# Shaping a minibinder against an Actinomycetota polyketide cyclase

The target was a polyketide cyclase from Actinomycetota, possibly a single domain of the protein. Its site comprised a largely hydrophobic helical face, the neighbouring N-terminal strand, and a rim of loops and further strands.

Target sequence: MGTVRRFGFIECDADTVWAFVGAPERLHEWFPITSCRVEGNKRWIVLAAGITFEEDIVTLDHDLRRFQYKIVNNPLITFHLGTVDVIPDGPNRCLLMYSTDMEPEVLALPIGGAAGVGIAKVKEMFDRK

Starting binder, 63 residues: VKLYPENASVSPRALEELERIVEKVREKYGPELAEKFARWLEAGEFPDEAPRNLEIFFDLYLN

Co-folded model of the target and the binder:
Amino acid sequence: MGTVRRFGFIECDADTVWAFVGAPERLHEWFPITSCRVEGNKRWIVLAAGITFEEDIVTLDHDLRRFQYKIVNNPLITFHLGTVDVIPDGPNRCLLMYSTDMEPEVLALPIGGAAGVGIAKVKEMFDRK
Amino acid sequence: VKLYPENASVSPRALEELERIVEKVREKYGPELAEKFARWLEAGEFPDEAPRNLEIFFDLYLN
Repeated sequence: MGTVRRFGFIECDADTVWAFVGAPERLHEWFPITSCRVEGNKRWIVLAAGITFEEDIVTLDHDLRRFQYKIVNNPLITFHLGTVDVIPDGPNRCLLMYSTDMEPEVLALPIGGAAGVGIAKVKEMFDRK
Repeated sequence: VKLYPENASVSPRALEELERIVEKVREKYGPELAEKFARWLEAGEFPDEAPRNLEIFFDLYLN
């Protein structure tokens, strides 16, 4: 099982950050993907080359500020679990964590690269001046 | 490609496969792009190149 975890402190309250990253349909606004669409408990994401992933939303818990999803119906992927957490650190700061557990293990690594870029984008958008 | 233990844990075989992909990037796109690609994988750097880097990764992985 390959695992990648990216994280960063955001100089913004947890609820404000969670309202953004905990909206699965907004992923393209901070992740380096072309588009995404959500219907019920399903999400479809499109990469720049037109590569598409189908995902199940398995956890969307607004009290924990936790979102988990799985890539499904892909013959190259035998296991995948993505996890996004927003953890309060006082009233004006939070920890954003993005992890991926995956087989084949090598595929976790580009997702880690994308998560790092995504966290940096969230910091740019939300860190107080 | 250097993976930091606080950020990633993969088997030695997976790291070898990653290194082969990075070498294909170097051969096809040159050493400068390959260096940025490796740093993107290591630390999520170069946000403007990330959509292209994702495309390149999956293109080379699948083909």

The binder's N-terminal loop paired with the backbone of target T3 and R5, while its three helices gathered around target residues 105 to 117. All structures and effects on binding here were computational predictions, with nothing measured. Each variant was made from the best design so far, the template. Residues belong to the binder unless marked as the target's.

## G to W at position 44, P to W at 47, E to W at 55

The prediction for these three tryptophans was greatly reduced binding. G44 had grazed target G113, G116 and V117, P47 had rested on target V117, and E55 on target A49. The variant could not be placed reliably, so crowding was only a plausible explanation.

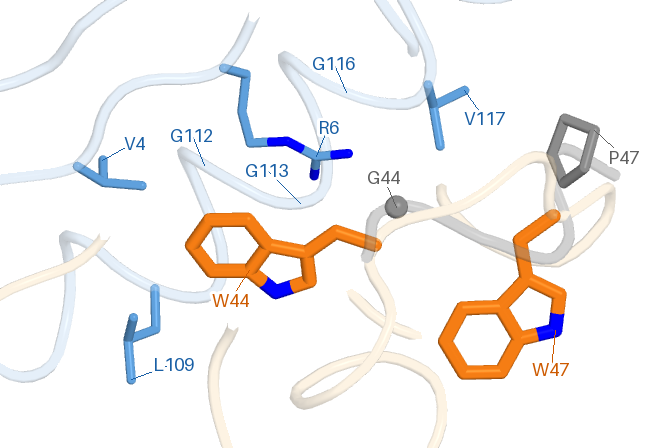
G to W at 44 and P to W at 47 near target G113, G116 and V117, with old side chains gray, new ones orange and target residues blue. Each close-up shows one of several predicted models, with close polar atoms joined by dashes; some don't hold up in repeat predictions, and the text doesn't count them.

## S to Y at position 11, L to M at 18, L to F at 62

This trio was predicted to bind far more loosely than the template. The S11 backbone had hydrogen-bonded to target E105, while L18 and L62 had met target L109 and L76, respectively. No dependable binding mode emerged to show which change mattered.

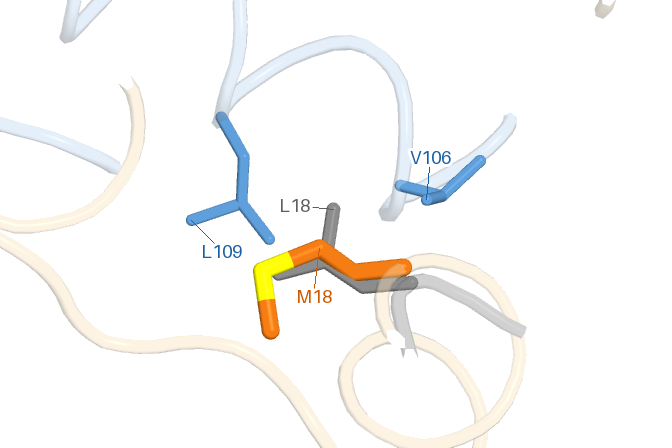
L to M at 18, beside target V106 and L109.

## E to K at position 6, P to E at 51

After these two changes, modelled binding was much tighter, and the variant became the template. E6 had only brushed target R5 and F7, whereas K6 made a backbone hydrogen bond to target R6. Position 51 traded target P32 for A48. Nearby, N7 gained packing against target R5 and F7, and P5 replaced L3 on target L109. A better-seated loop may have contributed, although neither change was tested alone.

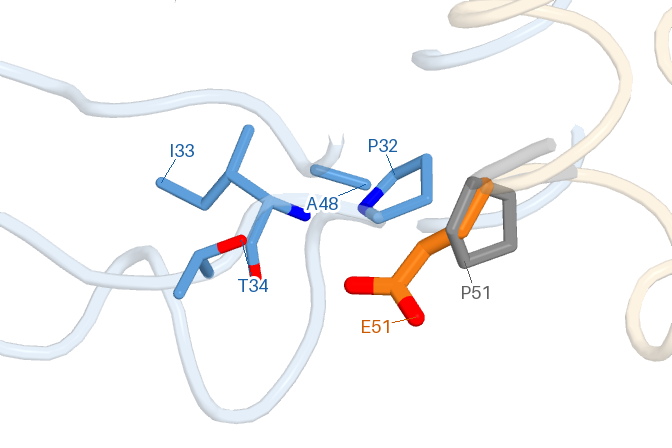
P to E at 51, with target P32, I33, T34 and A48.

## N to E at position 7, W to A at 40

The computed call for this pair was a large loss of binding. E7 kept the strand pairing and added a salt bridge to target R5. However, W40 had covered target P110 and G113 and hydrogen-bonded to the latter's backbone, and A40 hardly reached that glycine. A glycine leaves a shallow hollow on a helix, and uncovering it probably cost more than the salt bridge returned.

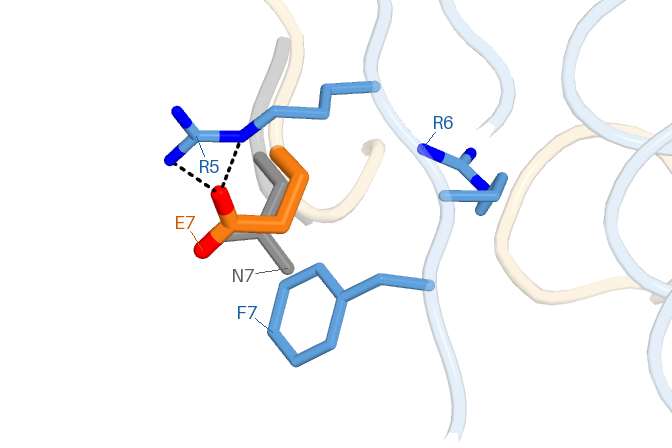
N to E at 7, alongside target R5, R6 and F7.

## V to Y at position 10, W to V at 40, A to I at 50

This combination came out far looser than the template in the prediction. I50 added target A114, but Y10 lost its packing on target E105, and V40 only skimmed target G113. A backbone hydrogen bond between G44 and target V117 also disappeared. The missing ring at 40 was again a suspect.

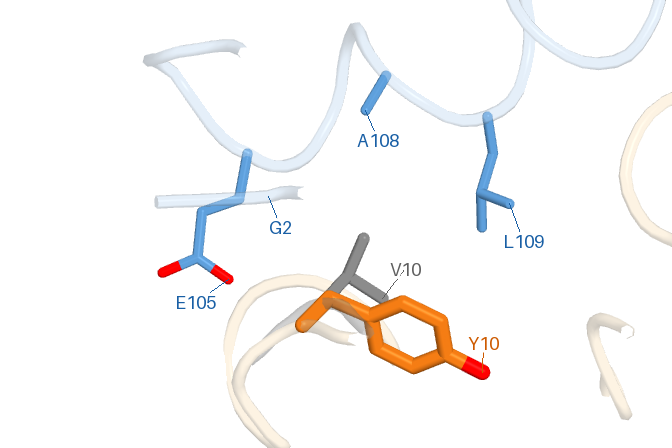
V to Y at 10, among target G2, E105, A108 and L109.

## A to M at position 8, E to Y at 17

With M8 and Y17, the binder was expected to hold much more weakly. M8 reached target L109 as well as V4, and Y17 stayed on target V106. Yet A14 lost target E105 and V106, and G44 lost its backbone bond, suggesting that the added bulk had shifted the binder.

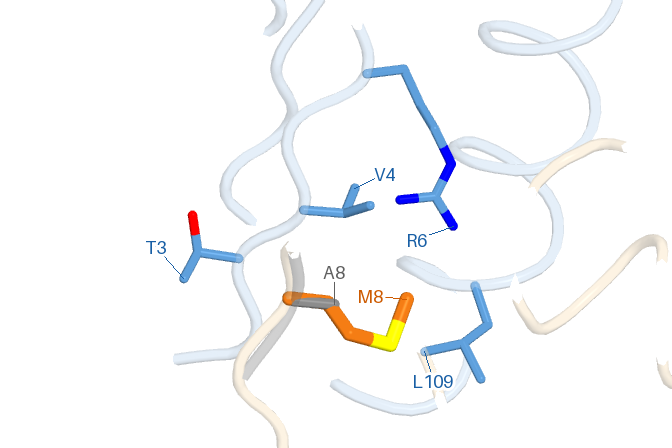
A to M at 8, near target V4 and L109.

## A to F at position 8, V to K at 10, S to N at 11

These loop changes were predicted to reduce binding sharply. A8 had sat on target V4, V10 had lain against target E105 and L109, and the S11 backbone had bonded to target E105. The variant found no convincing placement, perhaps because this stretch had little room between the target's strand and helix.

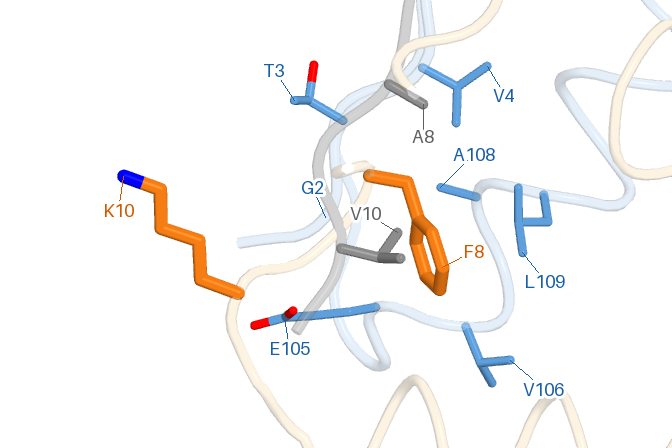
A to F at 8 and V to K at 10, with target V4, E105 and L109.

## V to F at position 10, A to F at 14

The double phenylalanine variant was modelled as far looser than the template. F10 added target G2, V4 and A108 to the valine's contacts, and F14 retained target E105 and V106. The contacts did not explain the loss; touching more of the target was no guarantee of a better fit.

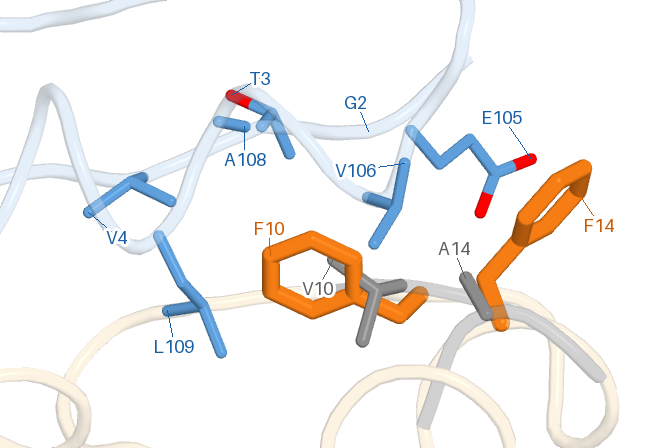
V to F at 10 and A to F at 14, with target V4, E105, V106 and L109.

## N to R at position 7, E to R at 51

After both arginines went in, predicted binding weakened. R51 kept target A48 and hydrogen-bonded to target I33 and T34, while R7 kept its backbone bond to target R5 but lost the packing there. Positive charge beside target R5 and R6 may have been unfavourable, and the G44 bond was also lost.

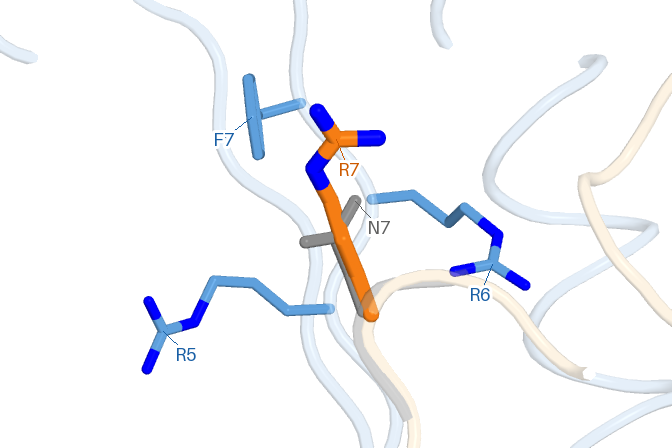
N to R at 7, beside target R5, R6 and F7.

## E to V at position 17, W to F at 40, D to E at 59

The computed call here was stronger binding, and all three changes entered the template. F40 gave up the tryptophan's hydrogen bond but covered target A114 and V117 as well as P110 and G113. V17 stayed on target V106, and position 59 made no persistent contact before or after. L54 regained target P110, and F57 picked up target V106. The smaller ring plausibly sat better on this nonpolar surface, though its share of the gain was not isolated.

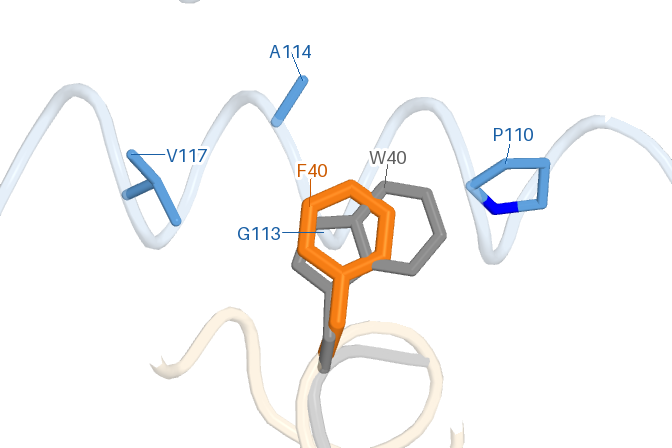
W to F at 40, against target P110, G113, A114 and V117.

## N to V at position 7, S to K at 11, L to I at 41

This set was predicted to be looser than the new template. K11 added packing on target E105, and I41 a backbone bond to target R6. However, position 7 moved from target F7 to R6, K6 lost its bond to target R6, and P5 left target L109. The loop's rearrangement may have outweighed the additions.

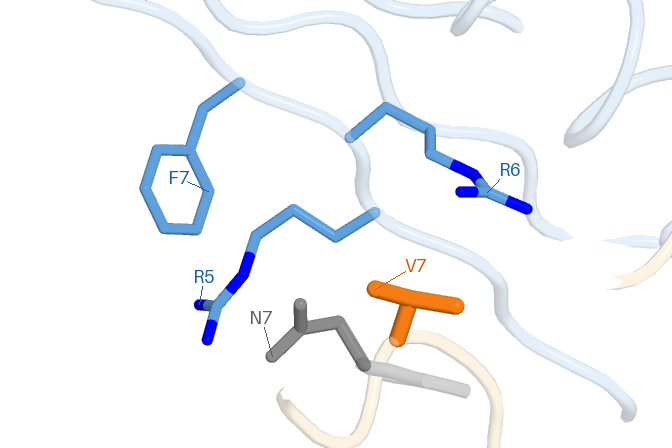
N to V at 7, with target R5, R6 and F7.

## F to I at position 40, E to D at 42, F to I at 58

Following these changes, modelled binding fell steeply. D42 preserved the backbone bond to target R6, but I40 retained only target G113, and I58 kept target I51 while losing L47 and F53. Isoleucine, although hydrophobic, apparently could not span the surfaces that the flat rings had covered.

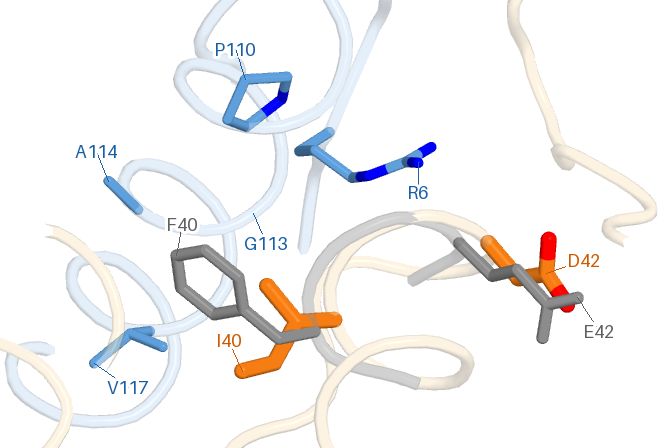
F to I at 40 and E to D at 42, near target R6, P110, G113 and V117.

## A to M at position 8, V to Y at 10

The prediction for M8 with Y10 was greatly reduced binding. M8 again reached target L109, while Y10 lost that residue and scarcely met target E105. A14 came away from target E105 and V106, as in the earlier M8 variant, consistent with a bulkier loop displacing the first helix.

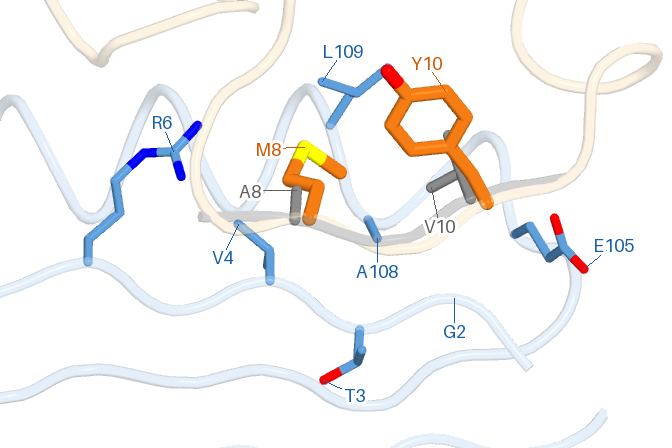
A to M at 8 and V to Y at 10, among target V4, E105 and L109.

## N to V at position 7, V to E at 17, F to Y at 46

This variant was computed to be much looser than the template. V7 again exchanged target F7 for R6, E17 remained on target V106, and Y46 lost a marginal contact with target V117. The K6 and G44 hydrogen bonds vanished and F40 left target P110, so the cost seemed spread across the interface.

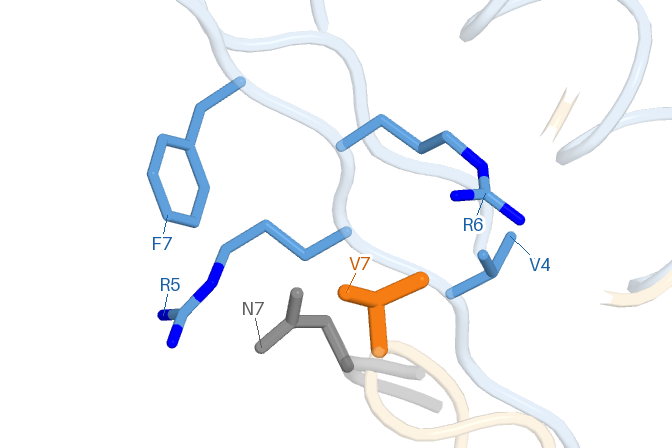
N to V at 7, alongside target V4, R5, R6 and F7.

## N to Y at position 7, G to Y at 44, E to W at 55

With these three aromatics, expected binding was far weaker, and the complex had no reliable arrangement. N7 had paired with target R5, and E55 had touched target A49. G44 had bonded backbone to backbone with target V117, an approach probably too close for a ring.

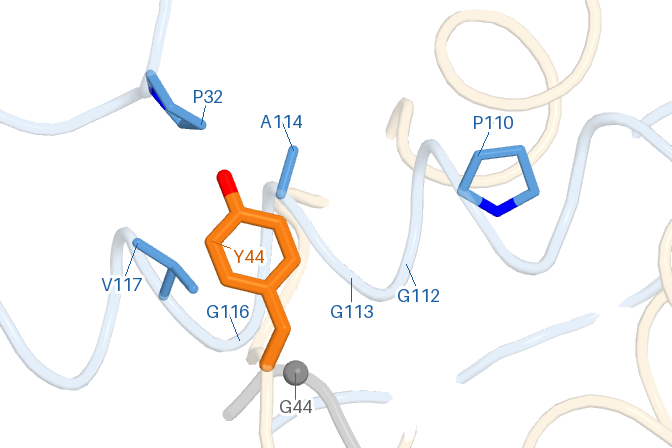
G to Y at 44, overlaid on the template's pose near target G113, G116 and V117.

## N to G at position 7, E to G at 51

The two glycines were predicted to reduce binding. G7 still paired with target R5 but lost target F7. In this template E51 had touched target P32 and hydrogen-bonded to target T34, whereas G51 made only glancing contacts. Added flexibility may have compounded these losses.

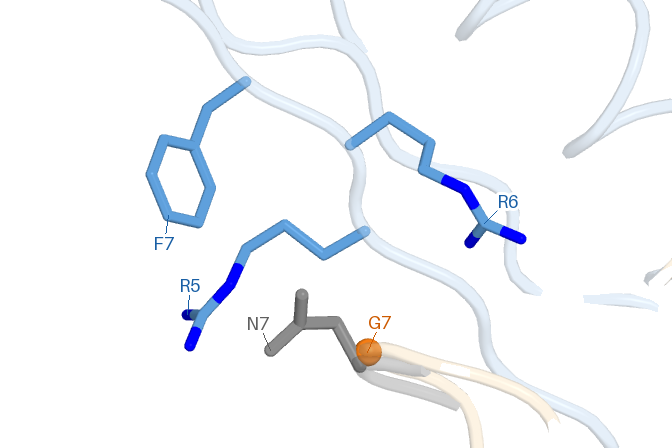
N to G at 7, next to target R5, R6 and F7.

## A to S at position 8, V to K at 17, A to N at 43

In the prediction, this variant was about level with the template, which was retained. S8 sat on target V4 as alanine had, and position 43 still only brushed target R6. K17 largely withdrew from target V106, suggesting that close packing there was dispensable.

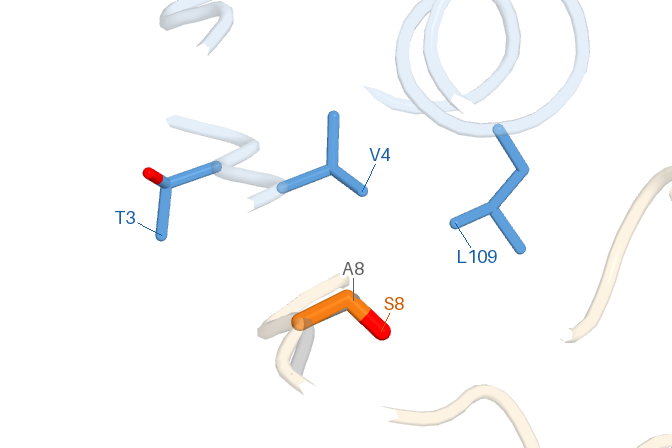
A to S at 8, with target T3, V4 and L109.

## L to W at position 18, G to Q at 44

After this pair of changes, predicted binding was much looser, with no trustworthy placement. L18 had nestled against target V106 and L109, and G44 had bonded to target V117. Either enlargement could have obstructed the fit.

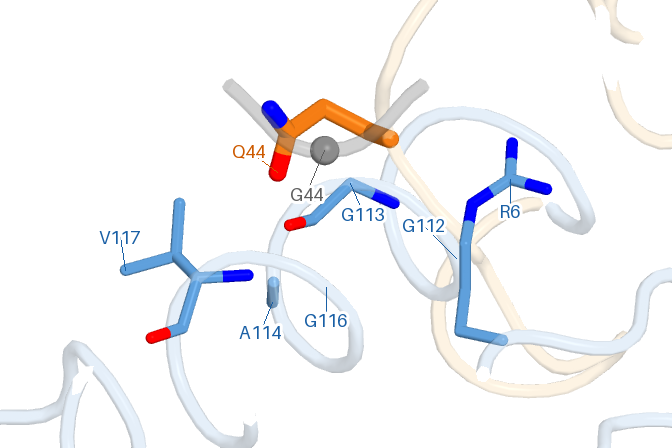
G to Q at 44, overlaid on the template's pose near target G113, G116 and V117.

## The final design and what the target wanted

The best design carried E to K at position 6, E to V at 17, W to F at 40, P to E at 51 and D to E at 59. Its interface was confidently modelled, and its predicted binding was far better than the starting binder's.

Final sequence: VKLYPKNASVSPRALEVLERIVEKVREKYGPELAEKFARFLEAGEFPDEAERNLEIFFELYLN

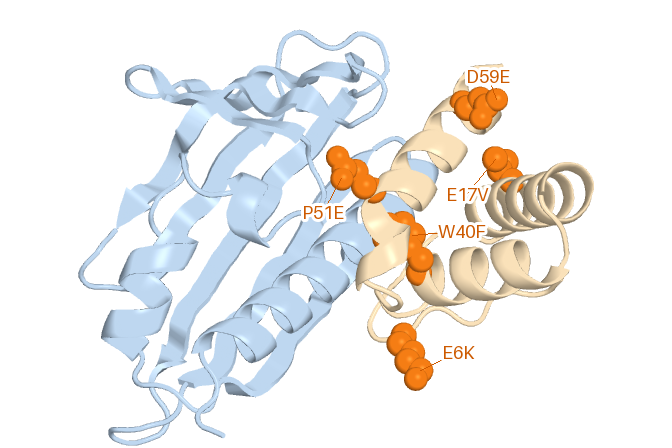
The final complex, with the target pale blue, the binder pale orange and side chains that differ from the start as orange spheres.

The predictions favoured a loop held by backbone hydrogen bonds from positions 6, 7, 9 and 11 to target R6, R5, T3 and E105, respectively. That loop did best with asparagine at 7, a small residue at 8 and valine at 10. Lysine at 6 and glutamate at 51 were favoured as a pair.

Over the target helix, the preferred design placed an aromatic ring at 40, flanked by nonpolar packing from A14, L18, L41, A50, L54, F57 and Y61, with glycine at 44 allowing a close approach. A further ring at 58 covered target L47, I51 and F53. Positions 17 and 43 appeared more tolerant.

Because changes always came in groups, the cautions remained inferences: the predictions argued against bulk at 8 or 10, large side chains at 44, replacing N7, and exchanging the rings at 40 or 58 for aliphatic side chains.